Design review of a minibinder against a P-II family nitrogen regulator

The target is a P-II family nitrogen regulator from a Planctomycetota bacterium.

Target sequence: MKLVVGIVRPERLEAVKEELARAKVFRLTVSDAQGFAPTDGPGAASAAAAYARAAGGAEPVRKVKLEVAVNEPFVEPTVQAILRGANGGEGASNSSGGDGVVFVLPLDEAVRIRTGERGPEAI

Starting binder sequence: MRVFSGVVVKSEDDYYKFRLRDKNGREYTLYMFKKEIPDPFKEGDEVIVIIFFEGNNILEIVVPPKSH

Modelled complex:
Amino acid sequence: MKLVVGIVRPERLEAVKEELARAKVFRLTVSDAQGFAPTDGPGAASAAAAYARAAGGAEPVRKVKLEVAVNEPFVEPTVQAILRGANGGEGASNSSGGDGVVFVLPLDEAVRIRTGERGPEAI
Amino acid sequence: MRVFSGVVVKSEDDYYKFRLRDKNGREYTLYMFKKEIPDPFKEGDEVIVIIFFEGNNILEIVVPPKSH
């Protein structure tokens, strides 16, 4: 079992949901998130220095976090659906390409509260 | 802030697939669009990935350039 976590732009959420539905992935959790975008300087400085500058007054960038618990056969279809939905569309400044990230995390246990089912049957 | 060591498993047209390992040896997979990463990488390259948190949220992911 894996937990697939996508962090995408809010305007891409509907496209991502459509792609997930095409992949037969209907169960997901969506939450609001805030990204932190430091200045557009050359990405030279240490990550710690960039973070310190941003914390001093940078504007938060709104993001959406998607969480999908899937059994192994659905991992790749889920990942590709998120990548496809996050890629393209009307972005800022007519830039091509996608924005966002997808994590695939190990999921050691899942328990369905209603039934007490554990593991693959719970999700 | 957490730091991961990893390797480029796949380089697609628009994104990389990374295999990451934390300090405890637990493995993770990260997919990241190439426009997020200023320097080019190829399959088999070793990488460092730095993830910044605010509470339970991921704020920023940095892939430092290759040191040579």

All structures and binding effects here are model predictions, so experiments might show something different.

The first variant combines two loop edits, K35N and P38A. The binder's Lys35 rests against the target's Gly97 and Gly98, while Pro38 has no consistent partner. The pair comes out ahead in the prediction and becomes the baseline. Asn35 hydrogen-bonds to the Gly98 backbone, Ala38 meets the target's Pro42, and the binder's Phe33 gains a backbone hydrogen bond with Gly100. A short amide plausibly suits the exposed backbone of this glycine-rich loop, though the two edits cannot be credited separately.

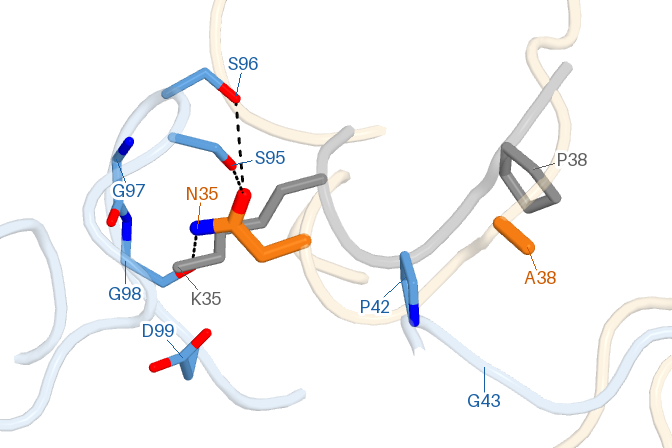
K35N and P38A near the target's Pro42, Gly97, Gly98 and Asp99, with old side chains in gray, new ones in orange and target residues in blue. The close-ups each come from a single predicted structure, whose polar contacts are dashed; some don't hold up in repeat predictions, and the text doesn't count them.

E27A shortens a glutamate in the binder's third strand that only grazes the target's Pro106. Predicted affinity is essentially unchanged, and the baseline stays. Alanine makes the same marginal contact, which suggests that the glutamate adds little.

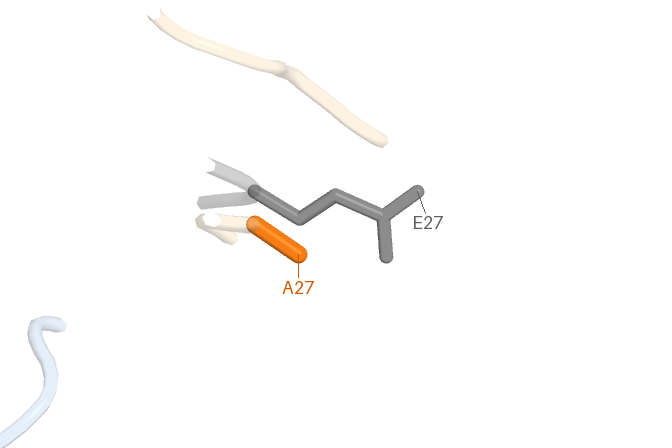
E27A, with no target residue close enough to be drawn.

I61V trims a residue in the binder's fifth strand that lies against the target's Val101 and Phe103. The variant comes out level in the prediction and is not adopted. Valine keeps the Phe103 contact but loses Val101, apparently at little cost.

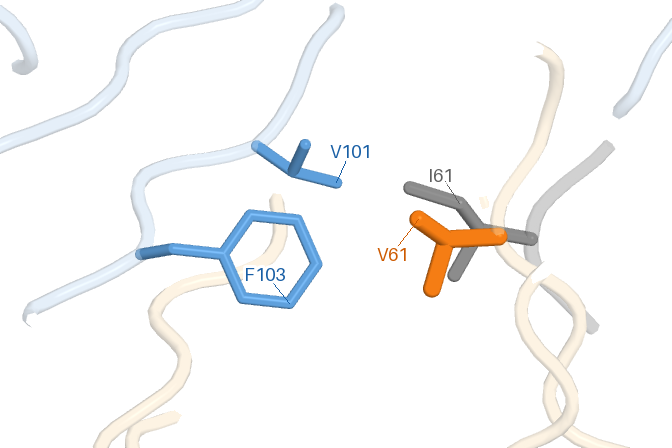
I61V beside the target's Val101 and Phe103.

D14R reverses the charge of a binder loop residue that hydrogen-bonds to the target's Asn87. Predicted affinity decreases, so Asp14 stays. Arginine merely brushes Asn87, Gly97 and Gly98, and the likely cost is a hydrogen bond that the short carboxylate is better placed to make.

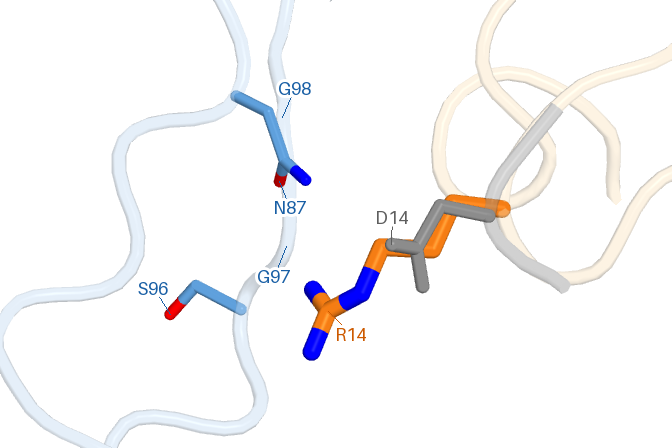
D14R near the target's Asn87, Ser96, Gly97 and Gly98.

E60P replaces a fifth-strand glutamate that has only glancing contacts with the target's Phe36, Ala37, Pro38, Ala50 and Arg53. The edit is predicted to boost binding greatly and joins the baseline. The binder shifts its pose, and Pro60 settles against the target's Val101 and Phe103. The binder's Asn35 also trades its hydrogen bond to Gly98 for bonds to Asp99. A compact nonpolar ring probably suits this hydrophobic patch, although the wider rearrangement may contribute too.

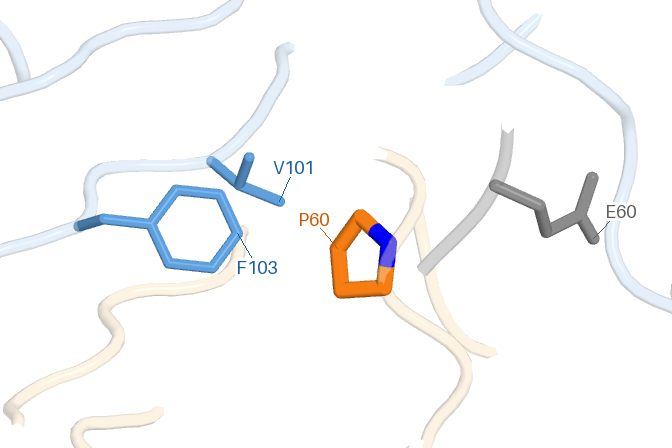
E60P beside the target's Val101 and Phe103, with the old binder overlaid on the new pose.

T29I alters a third-strand residue that pairs with the backbone of the target's Val104 and leans on its side chain. Predicted affinity increases, and Ile29 is carried forward. Both contacts persist, while the binder's Asn35 returns from Asp99 to the Gly98 backbone, Asp14 reaches Gly97 and Phe33 touches Gly98. Isoleucine keeps the branched shape that strands favor and may be a better nonpolar neighbor for valine, but the contacts alone do not settle the reason.

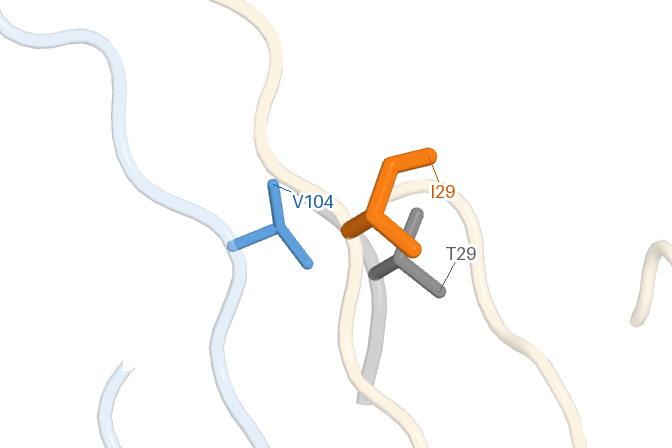
T29I against the target's Val104.

N56D puts a charge on a binder loop residue that hydrogen-bonds to the target's Ser31, Lys65 and Asp32 backbone and touches Ala33. This variant comes out far behind in the prediction and is dropped. Asp56 retains only a bond from its backbone to Lys65. Unlike asparagine, aspartate has no side-chain hydrogen to donate, which likely undoes the network despite the nearby positive lysine.

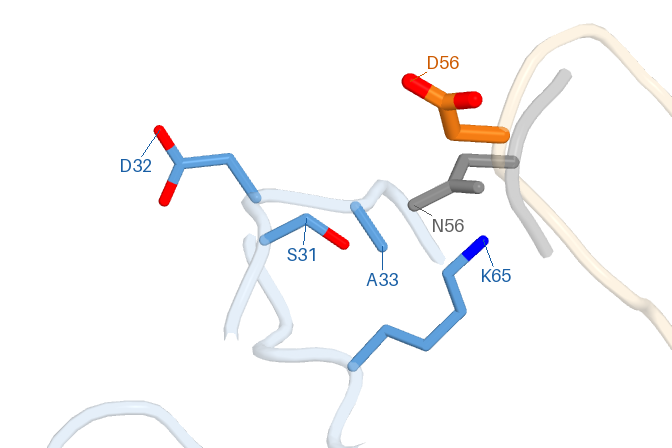
N56D among the target's Ser31, Asp32, Ala33 and Lys65.

E27R returns to the binder glutamate at the edge of the target's Pro106. The prediction hardly moves, and Glu27 remains. Arginine finds no lasting partner. With acidic, basic and small side chains faring alike, this position appears peripheral.

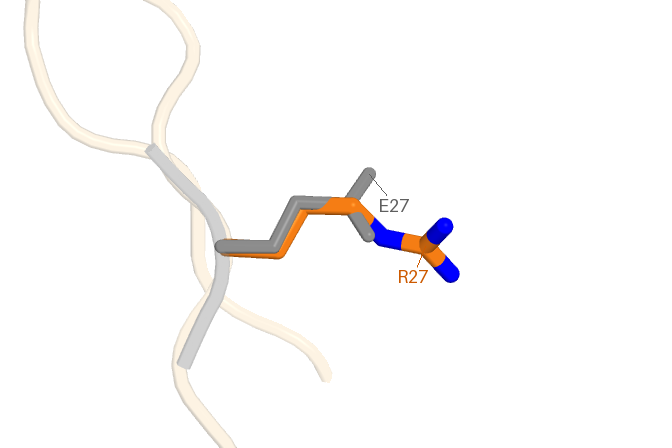
E27R, with no target residue near enough to appear.

I58S makes a small polar residue of a fifth-strand isoleucine that sits on the target's Phe103. Predicted affinity decreases sharply, and the edit is discarded. Serine only skims the target's Ile7, Gln34 and Phe36. The binder's Asn56 also loses bonds to Ser31 and Lys65, and Glu54 leaves Phe36, so Ile58 probably both covers hydrophobic surface and steadies the neighboring loop.

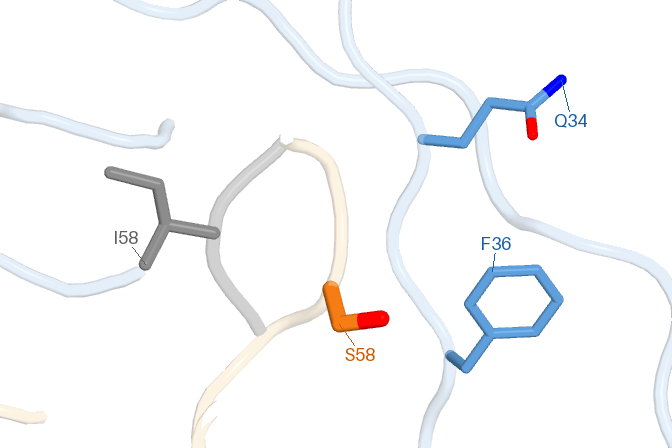
I58S near the target's Gln34 and Phe36, with the old binder overlaid on the new pose.

F33S and N57M arrive together. The binder's Phe33 spans the target's Leu83, Ala86, Asn87 and Gly98 through Gly100, while Asn57 lies along Gln34 and Gly35. The combination is predicted to diminish binding severely and is not kept. Ser33 holds on to the glycine-rich loop but gives up Leu83, Ala86 and Asn87, and Met57 contacts Phe36 instead of the old partners. Losing the ring that bridges target helix and loop is a plausible cause, though neither edit is tested alone.

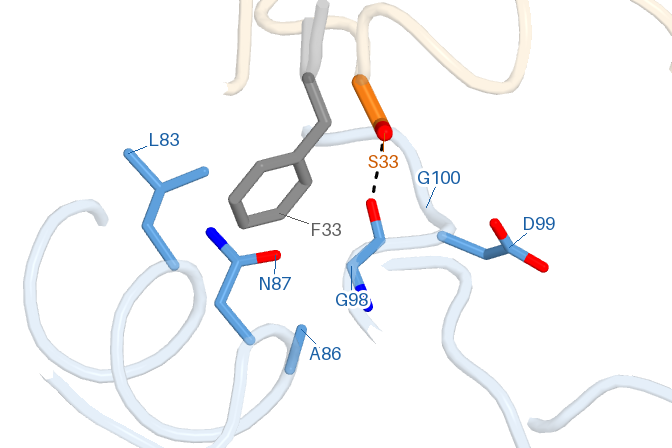
F33S beside the target's Leu83, Ala86, Asn87, Gly98, Asp99 and Gly100.

Y31F removes the hydroxyl from a third-strand tyrosine that hydrogen-bonds to the target's Glu76, contacts Val79 and Leu83, and both touches and pairs with Val102. Predicted affinity holds steady, leaving the baseline as it is. Phenylalanine preserves all of this except the Glu76 bond, so the ring and backbone seem to do most of the work.

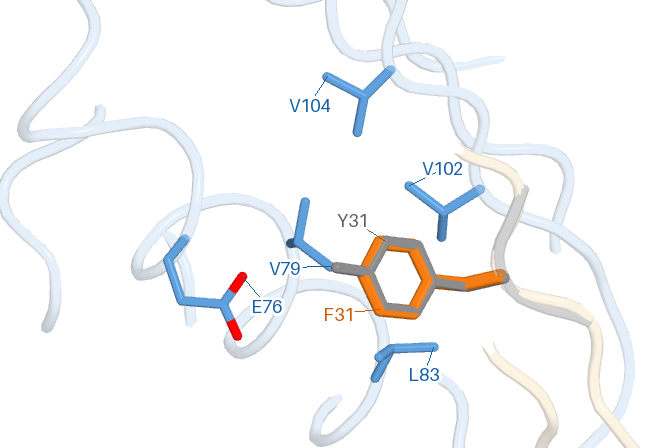
Y31F among the target's Glu76, Val79, Leu83, Val102 and Val104.

I61V is tried again in the current baseline, where the binder's Ile61 now touches Ala47 on a target helix. It comes out about even in the prediction and is not retained. Valine still reaches Ala47, suggesting that the extra carbon is unnecessary.

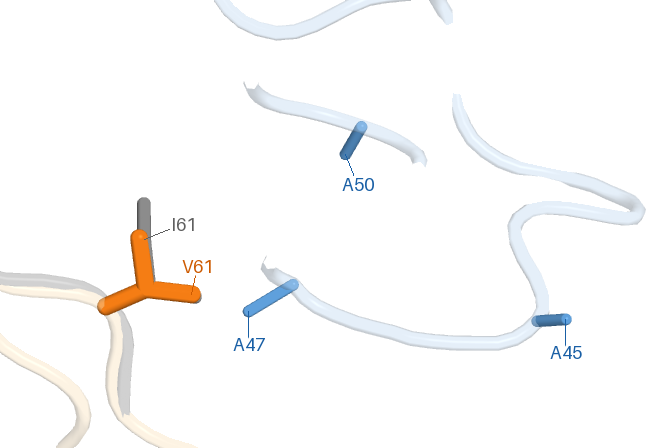
I61V near the target's Ala45, Ala47 and Ala50.

The next variant pairs R26Y with E36A. The binder's Arg26, in the third strand, touches the target's Pro106 and forms a salt bridge with Asp108. Its loop residue Glu36 rests on Gly100 and hydrogen-bonds to that backbone, close to the like-charged Asp99. Predicted affinity decreases substantially, and both edits are rejected. Neither new residue holds a contact, and the binder's Phe33 loses its backbone bond with Gly100. Any relief of charge repulsion seems outweighed by these losses, whose separate shares are unknown.

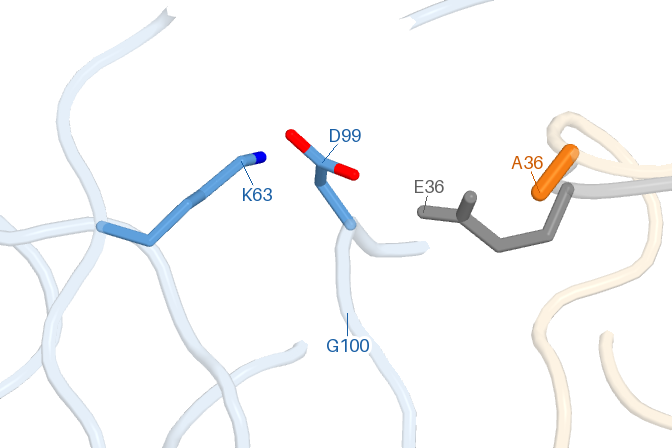
E36A near the target's Lys63, Asp99 and Gly100.

N57Q and I58P change neighbors in the binder's fifth strand, which contact the target's Gln34 and Gly35, and its Phe103, respectively. The variant comes out well behind in the prediction and is set aside. Gln57 touches Ala33 and bonds to the Gln34 backbone, and Pro58 contacts Ile7 and Phe103. However, the binder's Asn56 loses hydrogen bonds to Ser31, Asp32 and Lys65. Proline may distort the local backbone, or the longer glutamine may displace the loop.

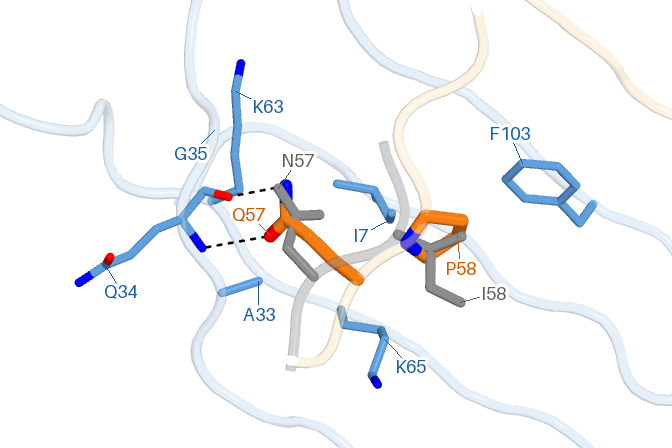
N57Q and I58P beside the target's Ile7, Ala33, Gln34, Gly35, Lys65 and Phe103.

Y28I comes with E36H. The binder's Tyr28, in the third strand, covers the target's Leu105 and Pro106, while Glu36 holds Gly100. Together the edits are predicted to diminish binding, so the baseline stands. Ile28 reaches only Leu105, and His36 leaves Gly100 for a faint contact with Ser96. Either loss could matter, though both variants that replace Glu36 forfeit its backbone hydrogen bond and fall behind.

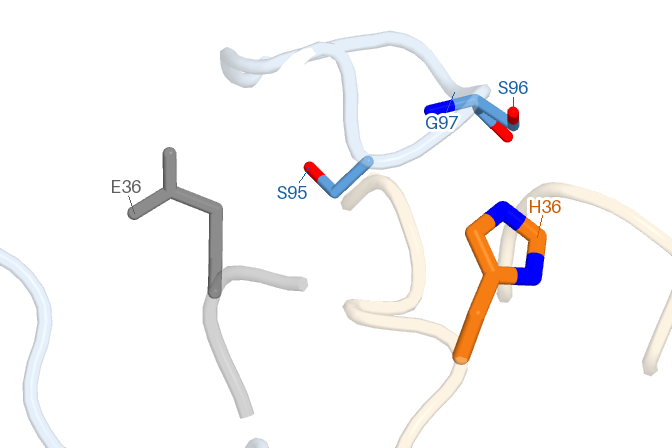
E36H near the target's Ser95, Ser96 and Gly97, with the old binder overlaid on the new pose.

M32A and I61Q alter the binder's third-strand Met32, which lies on the target's Val101, and Ile61, which touches Ala47. A large decrease in predicted affinity follows, and neither edit is kept. Ala32 scarcely reaches Gly100 and Val101, and Gln61 has no stable partner. The loss of hydrophobic contact at one or both sites is the likely explanation.

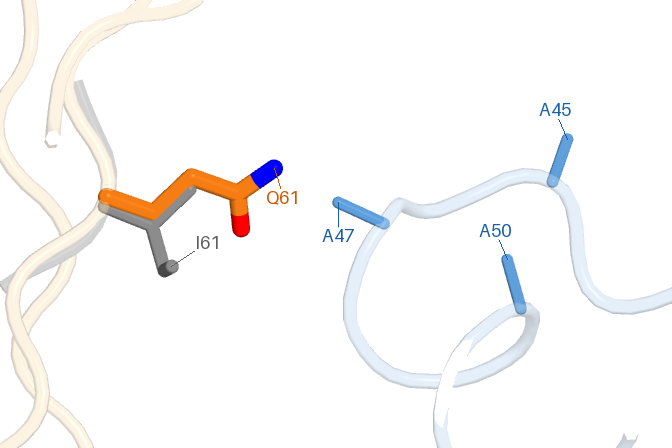
I61Q near the target's Ala45, Ala47 and Ala50.

The best design overall carries T29I, K35N, P38A and E60P. It comes out far ahead of the starting binder in the prediction, and its interface is modelled with confidence.

Final binder sequence: MRVFSGVVVKSEDDYYKFRLRDKNGREYILYMFKNEIADPFKEGDEVIVIIFFEGNNILPIVVPPKSH

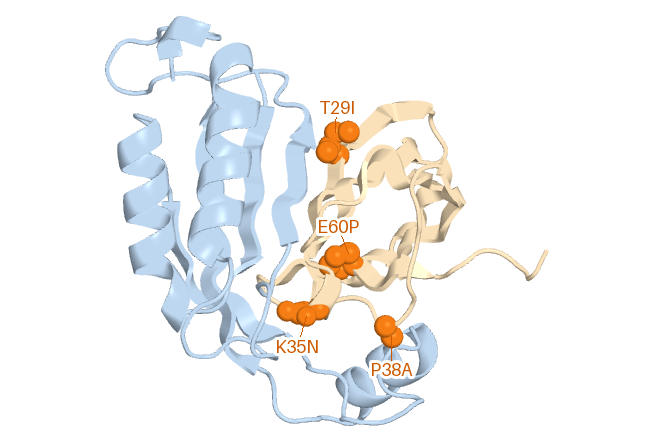
The final complex, with the target in pale blue, the binder in pale orange and side chains that differ from the start as orange spheres.

For this target, the predictions favor a binder strand that pairs with the backbone of Gly100, Val102 and Val104, with nonpolar side chains covering the surrounding surface. On the binder, that means isoleucine at 29, proline at 60 and isoleucine at 58, with Leu30, Met32 and Ile51 also resting on the target's Val101 or Phe103. Aromatic rings at binder positions 31 and 33 reach the helix bearing Leu83, and the hydroxyl at 31 is optional. Position 61 accepts isoleucine or valine, and position 27 tolerates either charge.

Around this core, the predictions favor specific polar contacts, most clearly the binder's Asn56 with the target's Ser31, Asp32 and Lys65, and its Asp14 with Asn87. Evidence from paired edits also supports keeping the binder's Asn35 and Glu36 at the glycine-rich loop, Arg26 at Asp108 and Tyr28 over Leu105 and Pro106. The changes to avoid are aspartate at 56, arginine at 14, serine at 58 and, less certainly, small or polar replacements at 32, 33 and 61 or edits at 57 and 58 that disturb Asn56.